Client: What surface of the target does this binder cover?

Consultant: It covers the face of a beta sheet, with neighboring helices and loops, on a cation transport ATPase from Alphaproteobacteria, possibly a single domain of it. Structures and binding outcomes alike are computed, and none has been checked by experiment.

Client: The target sequence is: MALSSGGPVIVGPSGFCVDQAQSHEQGADAFVLLGSCASLSRSTDAERPAAKAVLTASVTPAASGAAPLSRSFKQLETYFRSEAGRAALSRSGNAATVKVVQTKVAGDVLLIELTDTAPLGANRVQARSWRALMQTRGRIVLLSVLGLASEPLNSTTMRMLASDFSAALRAANGGEAAG

The starting minibinder, 65 residues long, is: MKFFIVEYIYESKNGNLFYGAISSYGEDLKLLKVKKYVKDDILYIKVKYKEDGKIKEKTYKFKLN

The predicted pose of the binder on its target:
């Protein structure tokens, strides 16, 4: 999905397609939702993603004068564990429902595992999620892997989806300025 | 300096689930207030935040059908 404001082209990992109806742009901000290509096309083809999930990309410009995102990963790991950071990750804005389970730096991508026990959406989406925070094409992109409550995913599967999503996005956008 | 994200899940009268997120990245960010409401099948998300000591607001509109 090419954004009308410019910035990155949003693509999913293998088996995931953009849901245009649930995606939107506003100014330089964008939200892109991705689902199984099979589900979106009503196809019964043999190519299915490794797991059923909802993938999202939240796109925003970097603040004027901000350092490159990767230079802030250590600060962001500390921030996301703080009360303010957990509230920012919460579906309900409540830090008390969020636990940051682990963080990993994979090159220029910050991977975050969390649980959110907020009751909003608890019957539809899994409490566990993996996020990938990255920068490309002058934008900050937060990628999310959300499991379905009816078919929960284990942590390893979700992390691999988050990594595959970030890799697909990087590949479609020519890599970082150094690559 | 920080990042914030405001995620939301909205279930329509027809049982459809709408998922969305709003994010911002920068120096000295602080999320202050979030208002969420629906009017005429539009979900409004109003975000009040501080950036570099200044109060800022963003309003996002999402069509629910």
């Amino acid at each position: 999905m090419a954004l009308s404001s410019g910035g990155p082209v949003i693509v999913g990992p293998s088996g995931f397609c953009v849901d245009q109806a649930q995606s939107h742009e506003q100014g330089a901000d964008a939200f892109v939702l991705l689902g199984s290509c099979a589900s979106l096309s009503r196809s019964t083809d043999a190519e299915r993603p490794a797991a059923k999930a909802v993938l999202t990309a939240s796109v925003t410009p970097a603040a004027s004068g901000a350092a490159p995102l990767s230079r802030s990963f250590k600060q962001l790991e500390t921030y996301f564990r703080s009360e303010a950071g957990r509230a920012a990750l919460s579906r309900s804005g409540n830090a008390a429902t969020v636990k940051v389970v682990q963080t990993k730096v994979a090159g220029d991508v910050l991977l975050i595992e969390l649980t959110d026990t907020a009751p909003l959406g608890a019957n539809r989406v899994q409490a566990r999620s993996w996020r990938a925070l990255m920068q490309t094409r002058g934008r900050i992109v937060l990628l999310s892997v959300l499991g379905l409550a009816s078919e929960p995913l284990n942590s390893t599967t979700m992390r691999m989806l988050a990594s595959d999503f970030s890799a697909a996005l990087r590949a479609a956008n020519g890599g970082e300025a150094a690559g | 300096m920080k990042f914030f994200i405001v995620e939301y899940i909205y279930e329509s009268k027809n049982g459809n689930l709408f998922y969305g997120a709003i994010s911002s990245y920068g120096e000295d960010l602080k999320l202050l207030k979030v208002k969420k409401y629906v009017k005429d099948d539009i979900l409004y998300i109003k975000v009040k935040y501080k950036e570099d000591g200044k109060i800022k607001e963003k309003t996002y509109k999402f069509k629910l059908n």

Each step mutates the best design so far, the incumbent. What does Y25E do?

Consultant: Predicted affinity decreases. Binder Y25, on the second strand, rests against target A62, L69 and I140. With glutamate, the binder cannot be placed reliably. A charge probably suits this nonpolar patch less well than a ring, and tyrosine stays.

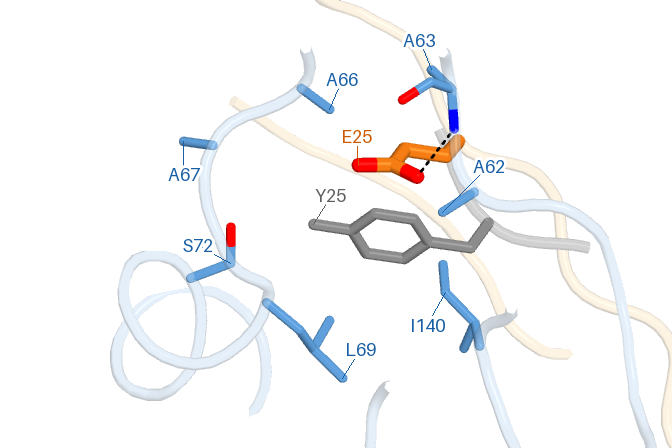
Y25E near target A62, L69 and I140, with the old side chain gray, the new one orange and target residues blue. The close-ups each come from a single predicted structure, whose polar contacts are dashed; only those that persist from model to model count as bonds in the text.

Client: What about F3L/S24I?

Consultant: The prediction is essentially unchanged, so neither is kept. Binder F3, on the first strand, makes a backbone hydrogen bond to target Y79 and touches F80, L133, I140 and L142; leucine retains only L133. Binder S24 grazes target T60, while isoleucine finds no steady partner. A new contact between binder F18 and target Q22 may offset some of the loss.

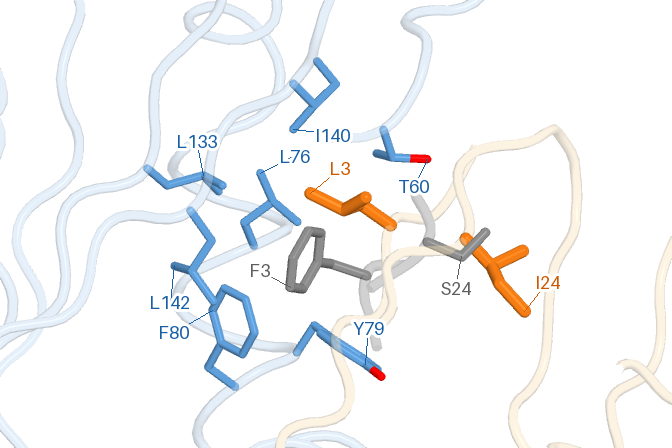
F3L/S24I with target T60, Y79, F80, L133, I140 and L142.

Client: How does E11D fare?

Consultant: It is inferior by the score. Binder E11, on the first strand, forms a salt bridge with target R124, and the aspartate variant has no dependable pose. The charge is the same but the side chain is one carbon shorter, which suggests that reach matters.

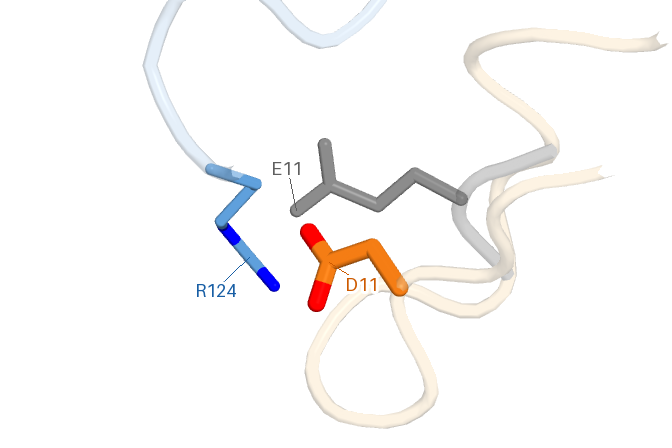
E11D laid onto the incumbent's pose, beside target R124.

Client: And I22V?

Consultant: It comes out level in the prediction. Both residues merely brush target S58 from the second strand, so the missing methyl group seems to matter little. The incumbent stands.

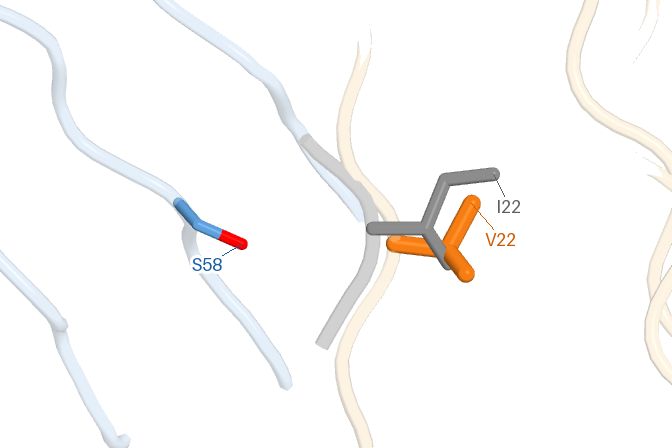
I22V beside target S58.

Client: What happens with G20V?

Consultant: Predicted affinity holds steady, and glycine stays. Valine turns a marginal second-strand contact with target F31 into real packing. Other contacts are traded: binder S23 gains a backbone hydrogen bond to target S58, for instance, while binder G15 loses one to target R124. These changes may cancel.

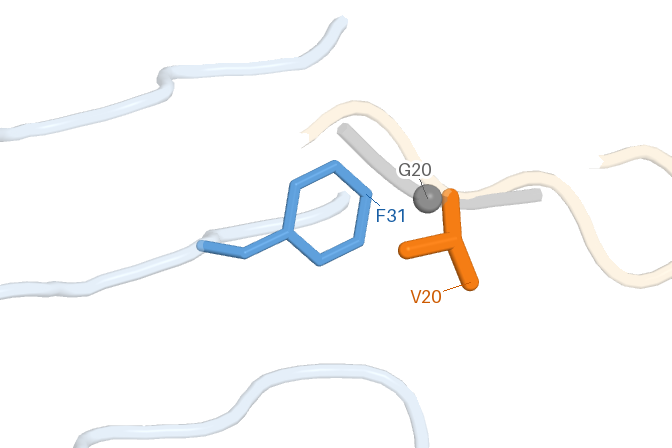
G20V beside target F31.

Client: And next door, A21I?

Consultant: It ties with the incumbent by the score and is not adopted. Isoleucine keeps alanine's contact with target F31 and adds packing and a backbone hydrogen bond to target S58. However, binder Y19 loses touch with F31, so the added bulk may come at a neighbor's expense.

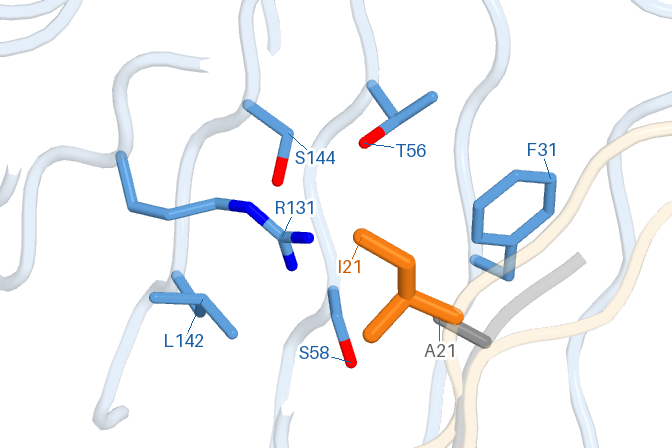
A21I among target F31, T56, S58 and L142.

Client: What does E11P do?

Consultant: It comes out behind in the prediction. Proline cannot make glutamate's salt bridge to target R124, and the binder's placement becomes uncertain. Proline may also distort the strand, but a compromised bridge would account for both this result and E11D.

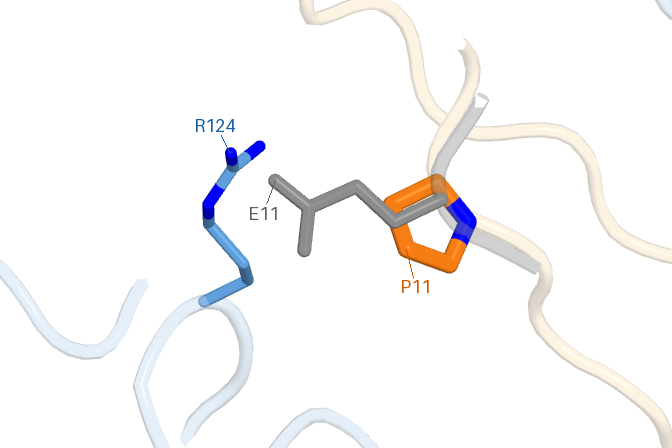
E11P laid onto the incumbent's pose, beside target R124.

Client: How about S23H?

Consultant: There is no appreciable change in predicted affinity, so serine remains. Binder S23, on the second strand, hydrogen-bonds to target S58. Histidine does too, while also bonding to the backbone of target S58 and I140 and lying against V59, T60 and L142. The contacts do not explain why this brings no gain.

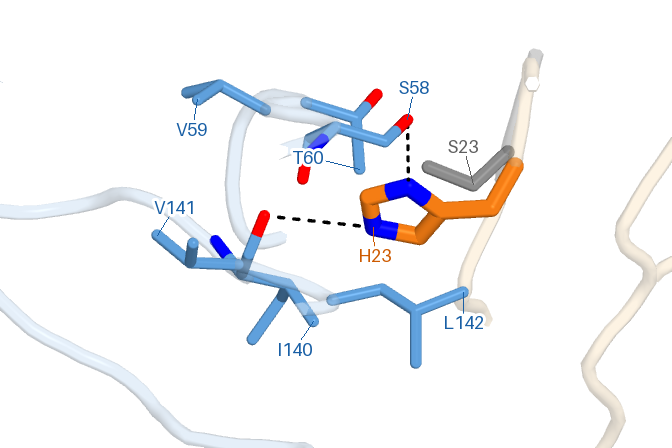
S23H with target S58, V59, T60, I140 and L142.

Client: What comes of Y19F?

Consultant: Predicted affinity increases, and this variant becomes the incumbent. On the second strand, tyrosine touches target F31, T56 and L146. Phenylalanine keeps F31 and L146 and exchanges T56 for L33, V54 and V125. Dropping the hydroxyl, which is costly to bury without a partner, probably lets the ring settle into this hydrophobic pocket.

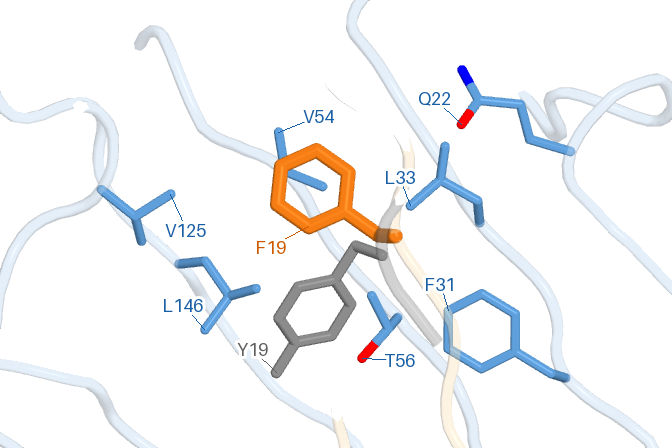
Y19F among target F31, L33, V54, T56, V125 and L146.

Client: With F19 in the binder, what does S23A/K58R do?

Consultant: The pair is inferior by the score and is dropped. Alanine gives up serine's hydrogen bond to target S58 and makes a backbone bond to target T60. On the fifth strand, arginine preserves lysine's salt bridge to target D29 but not its packing there. Binder Y60 also loses target H24. Either mutation could be responsible.

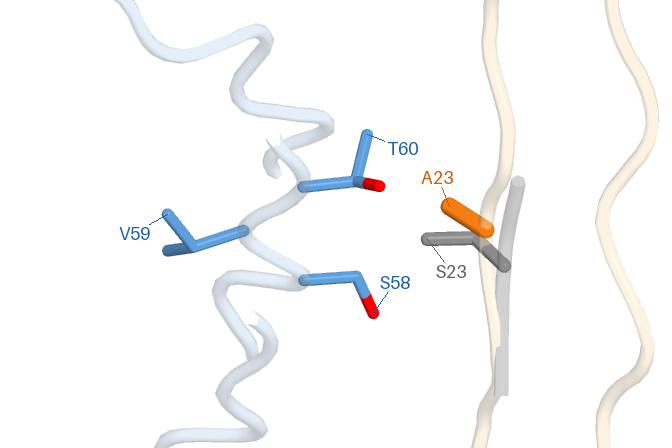
S23A with target S58, V59 and T60.

Client: And G20I?

Consultant: This step falls behind in the prediction. Like glycine, isoleucine only skims target F31, while binder K58 loses its packing with target D29. Several contacts appear elsewhere, so the cause is unclear. Neither branched residue tried here improves on glycine, which stays.

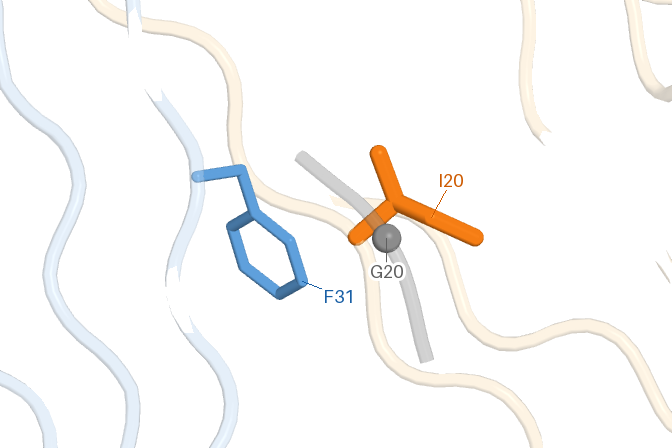
G20I beside target F31.

Client: How does E7R/Y25S compare?

Consultant: Predicted affinity decreases sharply. In the incumbent, binder E7 on the first strand pairs with target R131, and binder Y25 covers target L69 and I140. The variant has no trustworthy pose. Arginine may repel R131 and serine may leave the nonpolar patch uncovered, but their shares cannot be separated.

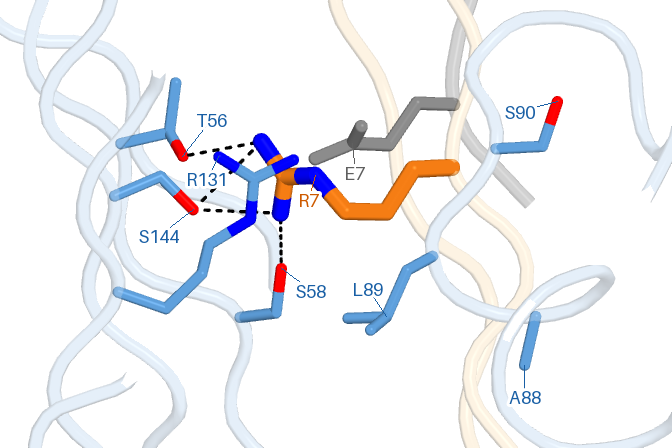
E7R near target A88, L89, S90, R131 and S144.

Client: What about E7N alone?

Consultant: It is inferior by the score, so glutamate stays. Asparagine hydrogen-bonds to the backbone of target A88, L89 and S90, but the salt bridge to R131 is gone. Binder F3 and F19 also lose target L142 and V54, respectively. Neutral hydrogen bonds apparently do not replace the charge pair.

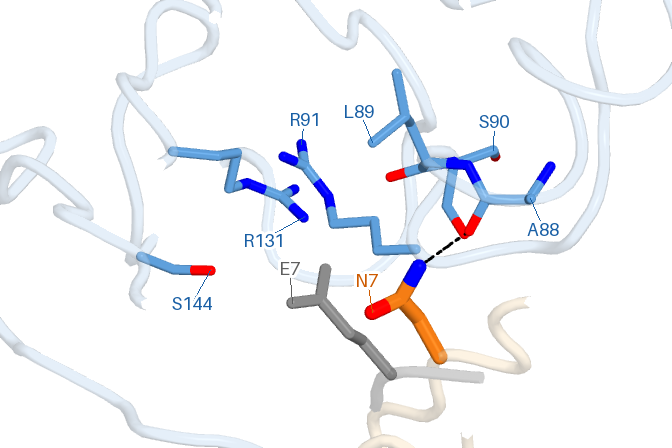
E7N with target A88, L89, S90 and R131.

Client: What does I5F do?

Consultant: It comes out far ahead in the prediction and joins Y19F in the incumbent. From the first strand, isoleucine touches target L142; phenylalanine spans both L142 and S58, and binder F3 regains contact with target I140. The broad ring plausibly fills space over the sheet that isoleucine leaves open.

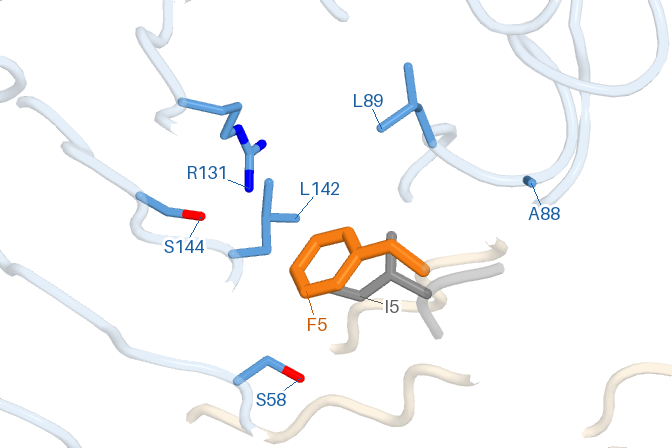
I5F among target S58, L89, R131 and L142.

Client: And A21S/S24E?

Consultant: The pair is superior by the score, and both are carried forward. Binder S21 keeps alanine's contact with target F31 and adds a hydrogen bond to target S58. Binder position 24 goes from grazing target T60 to having no stable partner.

The pose also shifts. Binder F3 leaves target Y79 and F80 for L69 and L76, binder F5 reaches target V59, and binder K2 loses its hydrogen bond to target S72. The new serine bond may help, but neither mutation is tested alone.

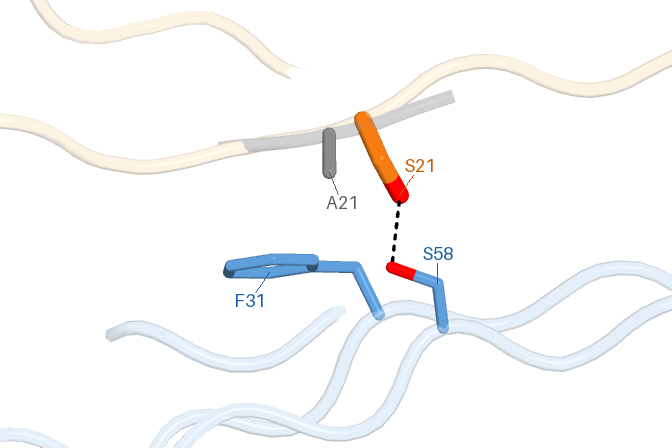
A21S with target F31 and S58.

Client: What happens with S23A/Y25Q?

Consultant: It lands far behind in the prediction. In the shifted pose, binder S23 hydrogen-bonds to target D29, and binder Y25 leans on target P61. Alanine retains contact with target T60 but loses that bond, while glutamine only brushes target P61, A62 and A63. Binder K36 also loses target S92. The missing hydroxyl, the missing ring or both could be responsible.

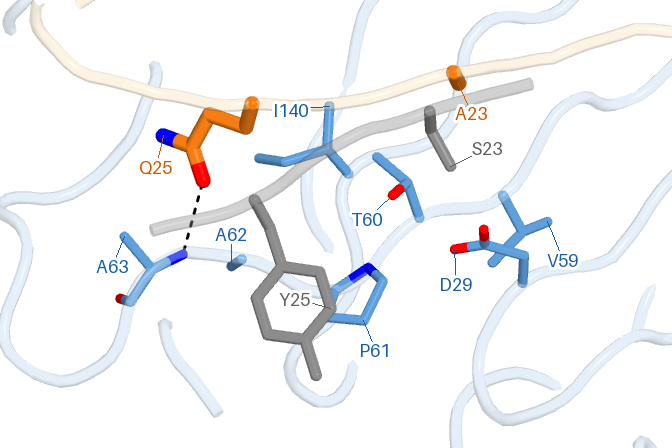
S23A/Y25Q with target D29, T60, P61, A62 and A63.

Client: Which design is best overall?

Consultant: The one carrying I5F/Y19F/A21S/S24E, which is far superior to the start by the score and has a confidently modeled interface. Its sequence is: MKFFFVEYIYESKNGNLFFGSISEYGEDLKLLKVKKYVKDDILYIKVKYKEDGKIKEKTYKFKLN

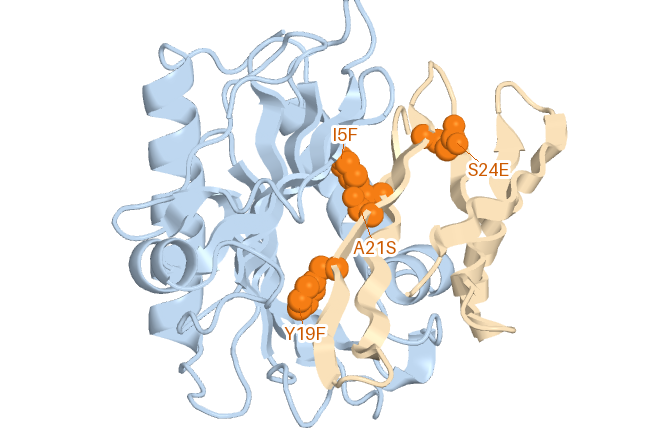
The final complex, with the target pale blue, the binder pale orange and side chains that differ from the start as orange spheres.

Client: So what does this target want from a binder?

Consultant: The predictions favor aromatic rings against the target's sheet. Binder F5 lies over target S58, V59, T60, I140 and L142, and binder F19, free of a hydroxyl, occupies the pocket of target F31, L33, V54, V125 and L146. Binder F3 extends the hydrophobic contact toward target L69 and L76, although leucine is tolerated there in an earlier paired step.

Around that core, they favor glutamates at binder positions 7 and 11, facing target R131 and R124. The best design also has serines at 21 and 23, bonding to target S58 and D29, though neither is shown to be essential, and a tyrosine at 25 against target P61.

They argue against neutralizing the charge at binder position 7, placing aspartate or proline at 11, putting isoleucine at 20, or trading the ring at 25 for glutamate. Arginine at 7, alanine at 23 and serine or glutamine at 25 are suspect too, though seen only in pairs. Extra contacts alone, as with S23H, do not guarantee higher predicted affinity.